Side-chain swaps in a minibinder against YceD

Target, large ribosomal RNA subunit accumulation protein YceD from Succinivibrionaceae (possibly a single domain): MRDFNLPLAEKVDFHVLAKNEADYSLTLPQAMFTRLKASCNGLIGDAALKVHFFYDLQGLACIEGSLKMKVSLTCERCLQPFEQELDAVFLSTCDEAKARSLRLEEKYDCVELDEDGLFDLYHYLEDCLLLELPFAPRHPEGSEECALAGEDWSFGEEIKEENPFAGLKDLMAGKKAGK

Starting binder, 94 residues: GIYYPQMPENPNDMFRLVQDIRAGRAPPELAGLSDGQRARVVADNRPVANRNLRKIEEQAAAAGPDAPAHYDEQVDILLRRASRSVARSVRRLQ

Predicted complex (target, then binder):
């Protein structure tokens, strides 16, 4: 048995990898994650990918694994930077019709293949990391680096949006001309 | 012929589309389908619409006074995944 550190191609043949039960443990350079970098103060180190392609017991071609990366975020409490490790765990299938017919759409996220049957793996992986970003980034409780750590910060500021979509709509509408 | 829905690209229209699906309503983008096809597309996509809207709602509830810049990107990913699932269902039924 040997250590397998081969970098993945940008697009891969999902079905071939699943048929071969491909299993990778790779370090992905941070330069691959430009959208994530734009959402953070910065990226700290490279990403650790563990990924397995397989056919499940019902014949669906699947991808599963984890992607870990440290990022620098701005604490919303003290406005100073802090490190956060993202740990995206994923399980998806490219066989959407079969998953639906077997009523497995709650178990699997479905992914698309392009017109050549190829899967845009790195775009998918970056989406997974983006979705792990904390919505309200803050230093861990009890952190000495946070000037307000350990204080009672509960003067109603943490919520009180009775309609959570009101804030969302304002953000999306305010940026509609730009996006 | 094959019906090609004009799927929304902007966030507000994607949000409305996905909310219609969760509510069991056929969004206007499905108007070219038969009544049975529309009902099938809505029913097939209700789970992903519900799941992704719940994730958005949970993140919004966890927000502090100001939403962070990456919130727009996360919402776009979740809405786009649900919207594209609808488009794939329309293509599959034809």
């Amino acid at each position: 048995m040997r250590d397998f550190n081969l970098p993945l191609a940008e697009k891969v043949d999902f079905h071939v990898l699943a048929k071969n039960e491909a299993d990778y443990s790779l370090t992905l350079p941070q330069a691959m994650f430009t959208r994530l970098k734009a959402s953070c103060n910065g990226l700290i180190g490279d990403a650790a990918l563990k990924v397995h392609f397989f056919y499940d017991l019902q014949g669906l071609a699947c991808i599963e694994g984890s992607l870990k990366m440290k990022v620098s975020l701005t604490c919303e409490r003290c406005l100073q930077p802090f490190e956060q490790e993202l740990d995206a765990v994923f399980l998806s299938t490219c066989d959407e019709a079969k998953a639906r017919s077997l009523r497995l759409e709650e178990k699997y996220d479905c992914v698309e293949l392009d017109e050549d049957g190829l899967f845009d793996l790195y775009h998918y992986l970056e989406d997974c990391l983006l979705l792990e970003l904390p919505f309200a980034p803050r230093h861990p409780e009890g952190s000495e680096e946070c000037a307000l750590a350990g204080e009672d910060w509960s003067f109603g500021e943490e919520i009180k949006e009775e309609n959570p979509f009101a804030g969302l709509k304002d953000l999306m509408a305010g940026k509609k001309a730009g996006k | 012929g094959i019906y090609y829905p004009q799927m929304p690209e902007n966030p507000n229209d994607m949000f409305r589309l996905v909310q219609d699906i969760r509510a069991g309503r056929a969004p206007p983008e499905l108007a070219g389908l038969s009544d049975g096809q529309r009902a099938r597309v809505v029913a097939d996509n209700r789970p992903v619409a519900n799941r992704n809207l719940r994730k958005i709602e949970e993140q919004a509830a966890a927000a502090g006074p100001d939403a962070p810049a990456h919130y727009d990107e996360q919402v776009d990913i979740l809405l786009r995944r649900a919207s594209r699932s609808v488009a794939r269902s329309v293509r599959r039924l034809q």

The target site had a hydrophobic stretch (Leu130, Leu131, Leu133, Pro134, Phe135, Pro137) and several charged residues, including Arg35, Glu96, Arg100, Asp109 and Glu112. The binder met it mainly with helix 3, supported by helix 2. All structures and binding outcomes were computational estimates, and none was measured. Each variant was built on and compared with the reference, the best design up to that point. Swaps always refer to binder residues.

1. Predicted binding verdict, Glu57 to Gln with Ala60 to Val: worsened. In helix 2, Glu57 had rested against target Phe165, and Ala60 had grazed target Phe135 and Pro164. The variant could not be placed reliably on the target, so neither swap could be singled out. The start remained the reference.

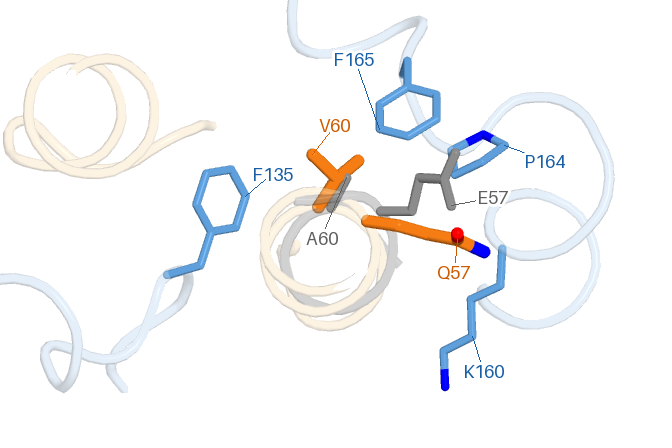
Ala60 to Val and Glu57 to Gln, old side chains gray and new ones orange, with target Phe135, Pro164 and Phe165 in blue. These views use one predicted model apiece and draw its polar contacts as dashes; a bond that most other predictions lack is treated as absent in the text.

2. Gln59 to Arg with Pro65 to Arg pushed predicted binding upward. The binder shifted, and Arg59 in helix 2 kept the contact with target Phe135 while adding a hydrogen bond to the target Leu131 backbone. Loop position 65 had no stable contact before or after. Arginine's longer reach may have helped, though the swaps were not separated. Both were carried forward.

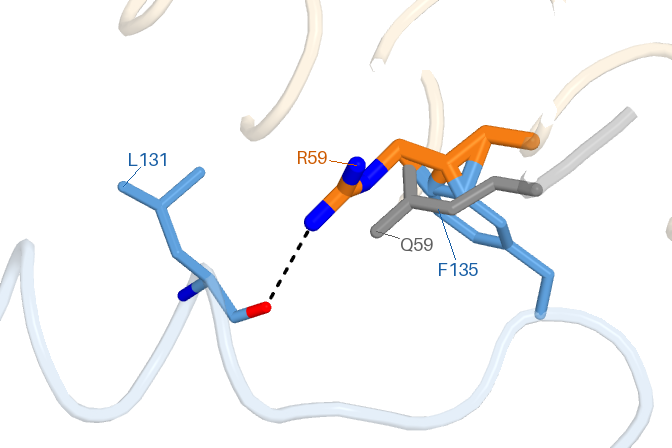
Gln59 to Arg, with target Leu131 and Phe135.

3. Predicted affinity (Arg59 to Ile, Arg92 to Ala): a decline from the reference. Ile59 still met target Phe135 but lost the backbone hydrogen bond, and the binder moved. In helix 3, Ala92 gave up a salt bridge to target Glu96 and contact with target Ala97. These losses may have outweighed any relief from removing a positive charge near target Arg100.

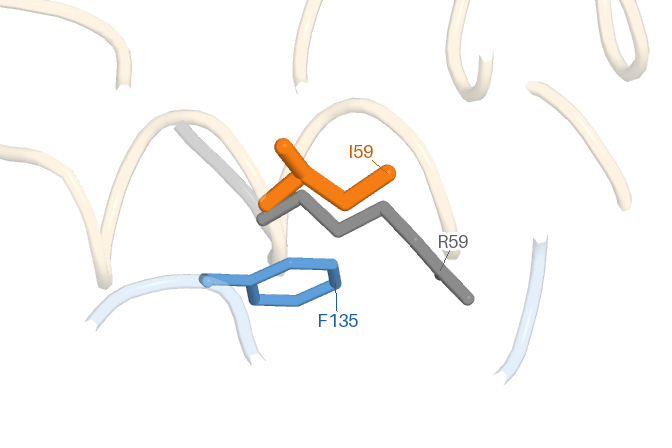
Arg59 to Ile beside target Phe135, with the earlier binder superimposed on the variant.

4. The binder bearing Arg81 to Lys was predicted to stick to the target better than the reference. This helix 3 arginine had only brushed the target, whereas lysine formed a salt bridge with target Asp109, and binder Ser85 regained a hydrogen bond to target Arg100. The shorter side chain probably placed its charge more suitably. The swap was kept.

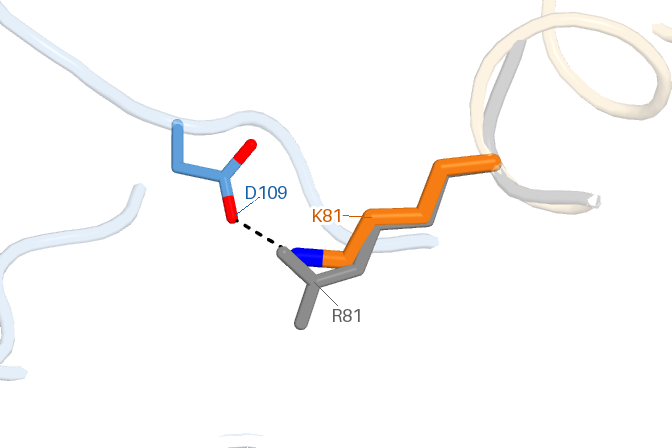
Arg81 to Lys beside target Asp109, with the earlier binder superimposed on the variant.

5. Computed binding verdict, Asp44 to Glu: steady. Asp44 in helix 2 had lightly touched target Arg100, and Glu44 made a backbone hydrogen bond to it. The charge was unchanged and the extra length apparently added little, so Asp44 stayed.

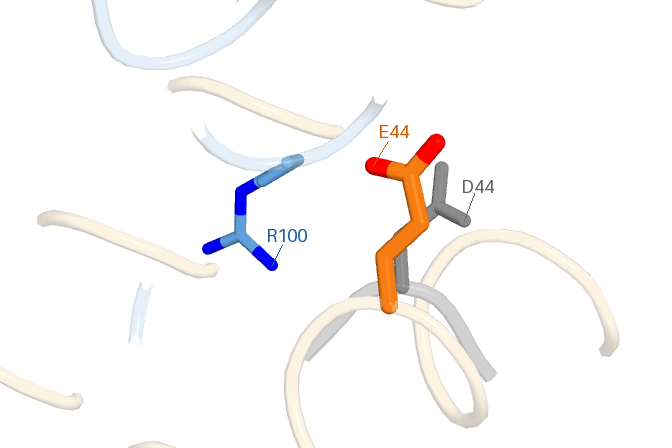
Asp44 to Glu, with target Arg100.

6. Lys55 to Met with Arg59 to Met moved modelled binding upward. Met55 grazed target Phe135, where lysine had made no lasting contact, and Met59 lay against that ring without arginine's hydrogen bond. As the binder shifted, its Ala60 reached target Leu168, its His70 reached target Pro137, and its Tyr71 hydrogen-bonded to the target Phe135 backbone. Flexible nonpolar side chains plausibly suited this aromatic patch. The pair entered the reference.

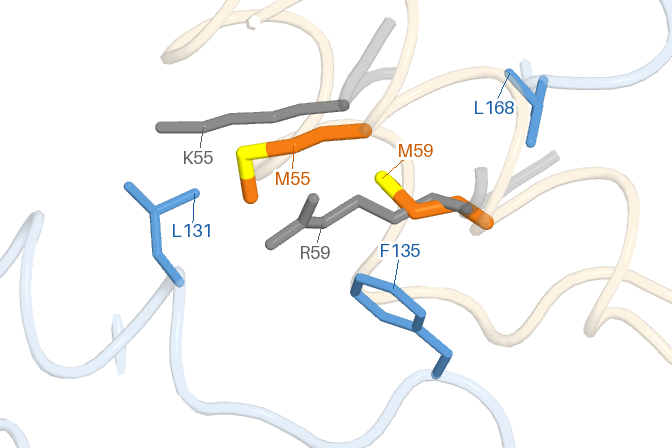
Arg59 to Met and Lys55 to Met, with target Leu131, Phe135 and Leu168.

7. Expected affinity (Gln74 to Met, Val75 to Gly): a steep decline from the reference. Gln74 in helix 3 had hydrogen-bonded to the backbone of target Leu130 and Leu133, while Val75 had skimmed target Leu168 and Leu171. No dependable complex emerged. Methionine could not replace those bonds, and glycine may also have loosened the helix.

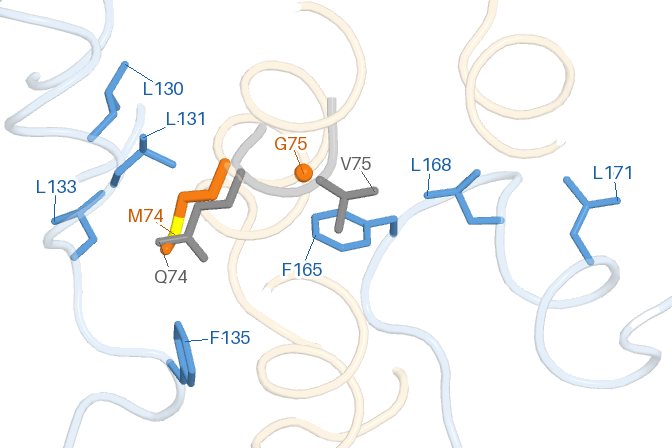
Gln74 to Met and Val75 to Gly, with target Leu130, Leu131, Leu133, Leu168 and Leu171.

8. The binder bearing Glu57 to Arg and Arg88 to Val was predicted to hold the target far worse than the reference. Glu57 had made only slight contact with target Met172, but Arg88 in helix 3 had formed salt bridges with target Glu96 and Glu112. Losing that charge pairing was a likely cause, although the variant's placement was too uncertain to show it.

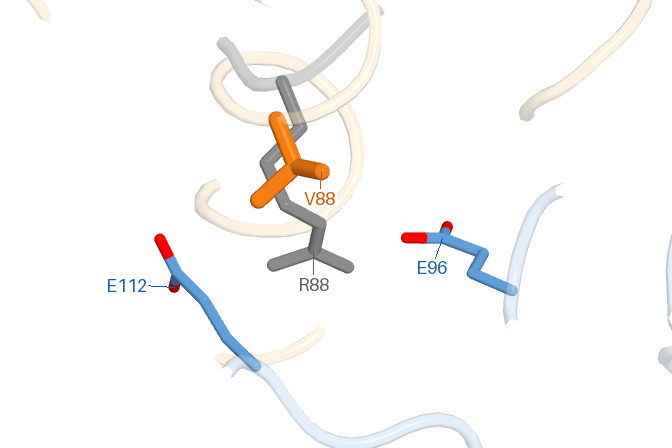
Arg88 to Val, with target Glu96 and Glu112.

9. Predicted binding verdict, Glu58 to Asp with Arg91 to Glu: about steady. The shorter Asp58 touched target Phe135 more lightly, and position 91 lost a marginal contact with target Glu112, against which binder Arg84 now settled. Both swapped positions seemed peripheral, and neither change was kept.

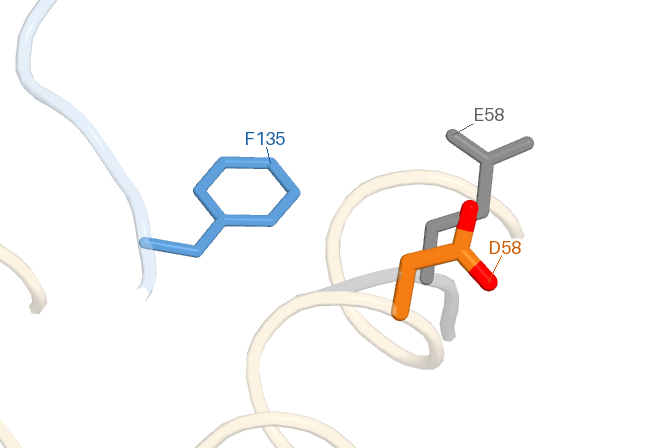
Glu58 to Asp, with target Phe135.

10. Glu58 to Val with Ile77 to Asn pushed computed binding sharply downward. Glu58 had leaned on target Phe135, and Ile77 in helix 3 had nestled against target Asp127, Leu130 and Leu131. No convincing arrangement was found for the variant. A polar amide probably suited those leucines poorly, though Val58 may have contributed.

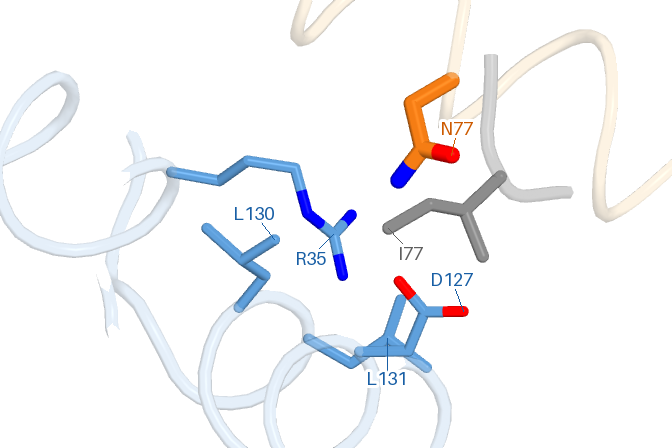
Ile77 to Asn, with target Arg35, Asp127, Leu130 and Leu131.

11. Modelled affinity (Tyr71 to Arg, Ile77 to Ala): a large drop from the reference. Tyr71 in helix 3 had lain against target Phe135 and Leu168 and hydrogen-bonded to the former's backbone. The swaps removed both that ring and the isoleucine's bulk beside target Leu130 and Leu131, which may explain why the binder had no well-defined placement.

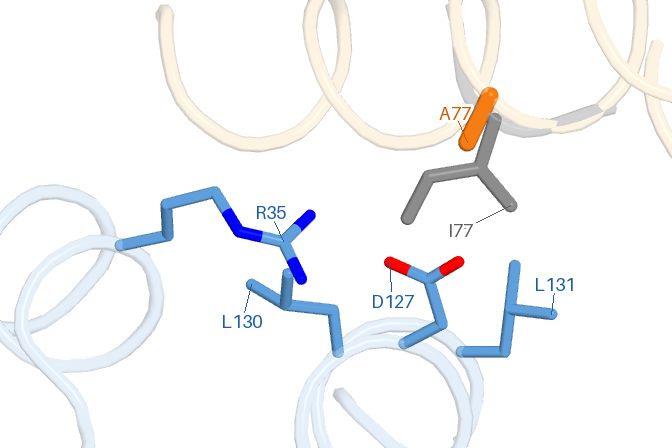
Ile77 to Ala near target Asp127, Leu130 and Leu131, with the variant superimposed on the earlier binder.

12. The binder bearing Asp66 to Pro and Gln74 to Leu was expected to stick much less well than the reference. In the loop, Pro66 lost the contact with target Pro164. Leu74 fitted against target Leu130 and Leu131 but made no backbone hydrogen bonds, and binder Tyr71 lost its own. This suggested that nonpolar contact could not replace the glutamine amide, although proline's share was unknown.

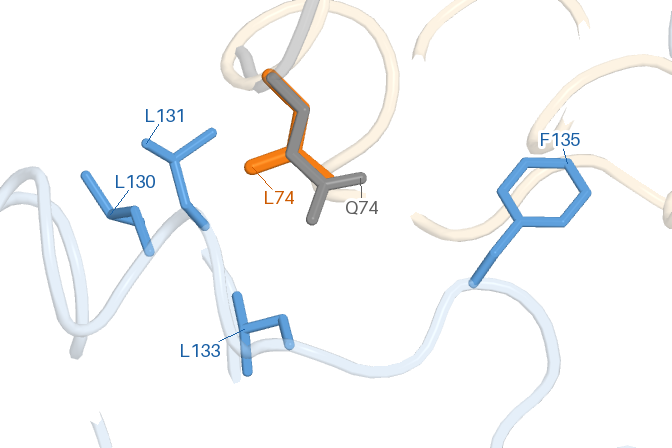
Gln74 to Leu, with target Leu130, Leu131, Leu133 and Phe135.

13. Computed binding verdict, Ala60 to His with Glu73 to Tyr: greatly worsened. Position 60 traded target Leu168 for Phe165. In helix 3, Tyr73 touched target Arg35 and Leu130 but lacked glutamate's salt bridge to the arginine, and binder Pro68 and His70 lost target Pro137. The missing charge or the added bulk could have been responsible.

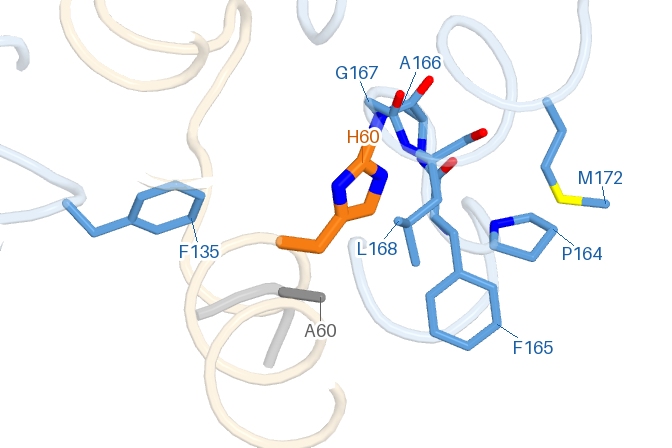
Ala60 to His, with target Phe135, Phe165 and Leu168.

14. Glu57 to Arg with Glu73 to Ile drove predicted binding far downward. Arg57 lost the faint contact with target Met172, Ile73 retained only target Leu130, and the binder sat differently on the target. The salt bridge to target Arg35 was again missing, which pointed to a need for acid at position 73 without isolating it.

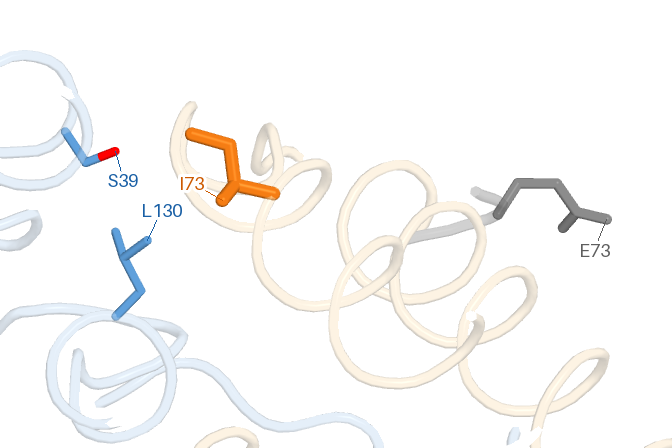
Glu73 to Ile near target Ser39 and Leu130, with the earlier binder superimposed on the variant.

15. Predicted affinity (Gln74 to Trp, Lys81 to Tyr): a severe decline from the reference. The complex was too uncertain for new contacts to be read. Bulky tryptophan probably could not reproduce glutamine's bonds to the target backbone. Tyrosine also removed the charge near target Asp109, although Lys81 had only grazed that residue in this reference.

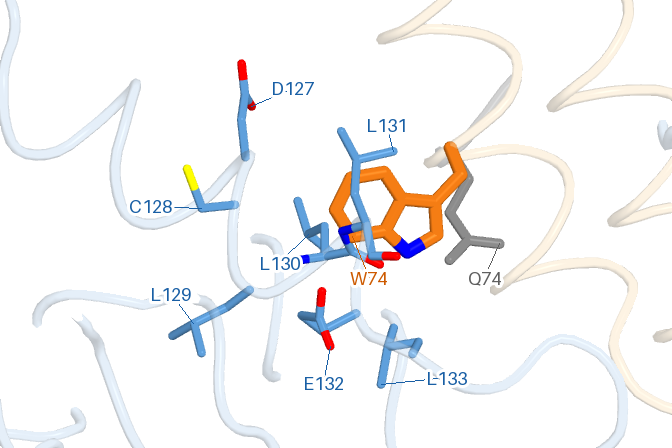
Gln74 to Trp near target Leu130, Leu131 and Leu133, with the variant superimposed on the earlier binder.

16. The binder bearing Ala60 to Lys and Val75 to Ser was modelled as sticking far worse than the reference. Both old residues had touched target Leu168, and neither replacement held a stable contact. The binder shifted, and its Arg51 lost a salt bridge to target Asp109. The polar replacements may have disturbed nonpolar packing, either at the interface or within the binder.

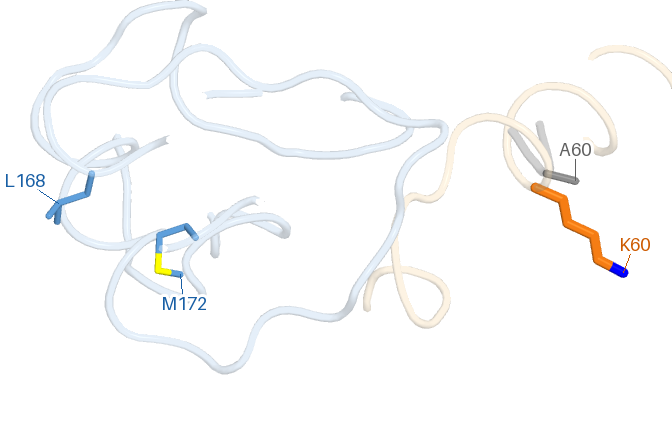
Ala60 to Lys, with target Leu168 and Met172.

17. Predicted binding verdict, Val48 to Ile with Asp66 to Asn: improved. Position 48 in helix 2 had no consistent target contact in either form, and Asn66 let go of target Pro164. Binder Arg84 gained packing against target Glu112, while binder Asp44 and Ala60 lost packing. These contacts did not explain the gain. Both swaps were kept.

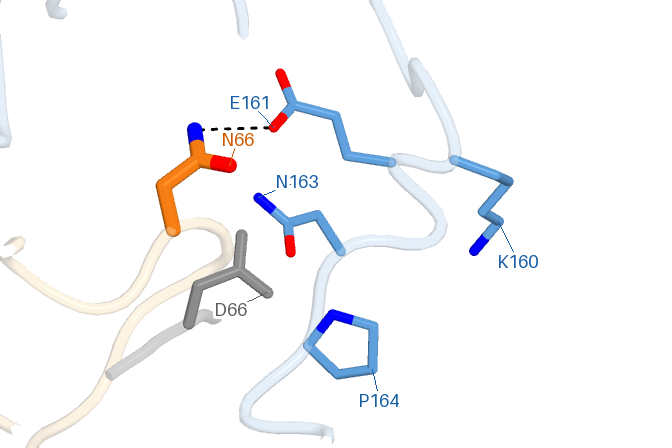
Asp66 to Asn, with target Lys160, Glu161, Asn163 and Pro164.

Variant 17 was the best overall, with predicted binding far better than the start and a confidently modelled interface. It carried Val48 to Ile, Lys55 to Met, Gln59 to Met, Pro65 to Arg, Asp66 to Asn and Arg81 to Lys.

Final binder: GIYYPQMPENPNDMFRLVQDIRAGRAPPELAGLSDGQRARVVADNRPIANRNLRMIEEMAAAAGRNAPAHYDEQVDILLRKASRSVARSVRRLQ

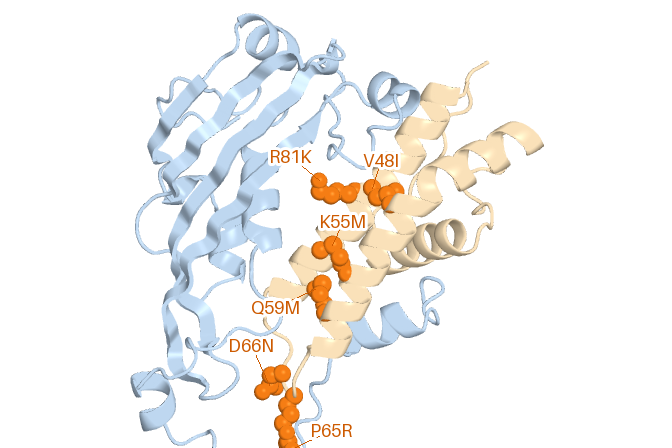
The whole final complex, target pale blue and binder pale orange, with side chains that differ from the start as orange spheres.

The predictions favored an interface carried by binder helix 3, combining nonpolar packing with hydrogen bonds to the target backbone. Binder His70, Tyr71 and Gln74 supplied those bonds between target Leu130 and Phe135, while binder Ile77 and Leu78 covered the target's leucines. In helix 2, methionines at 55 and 59 were favored as a pair beside target Phe135. Matching charges completed the site: binder Glu73 for target Arg35, binder Lys81 for target Asp109, and binder Arg84, Arg88 and Arg92 for the target's Glu96 and Glu112.

The predictions disfavored variants that replaced the binder's amide at 74, removed the charge at 73 or 88, made 77 small or polar, or put polar residues at 60 and 75. Each of those lessons came from paired swaps, and only Arg81 to Lys was isolated as a predicted gain.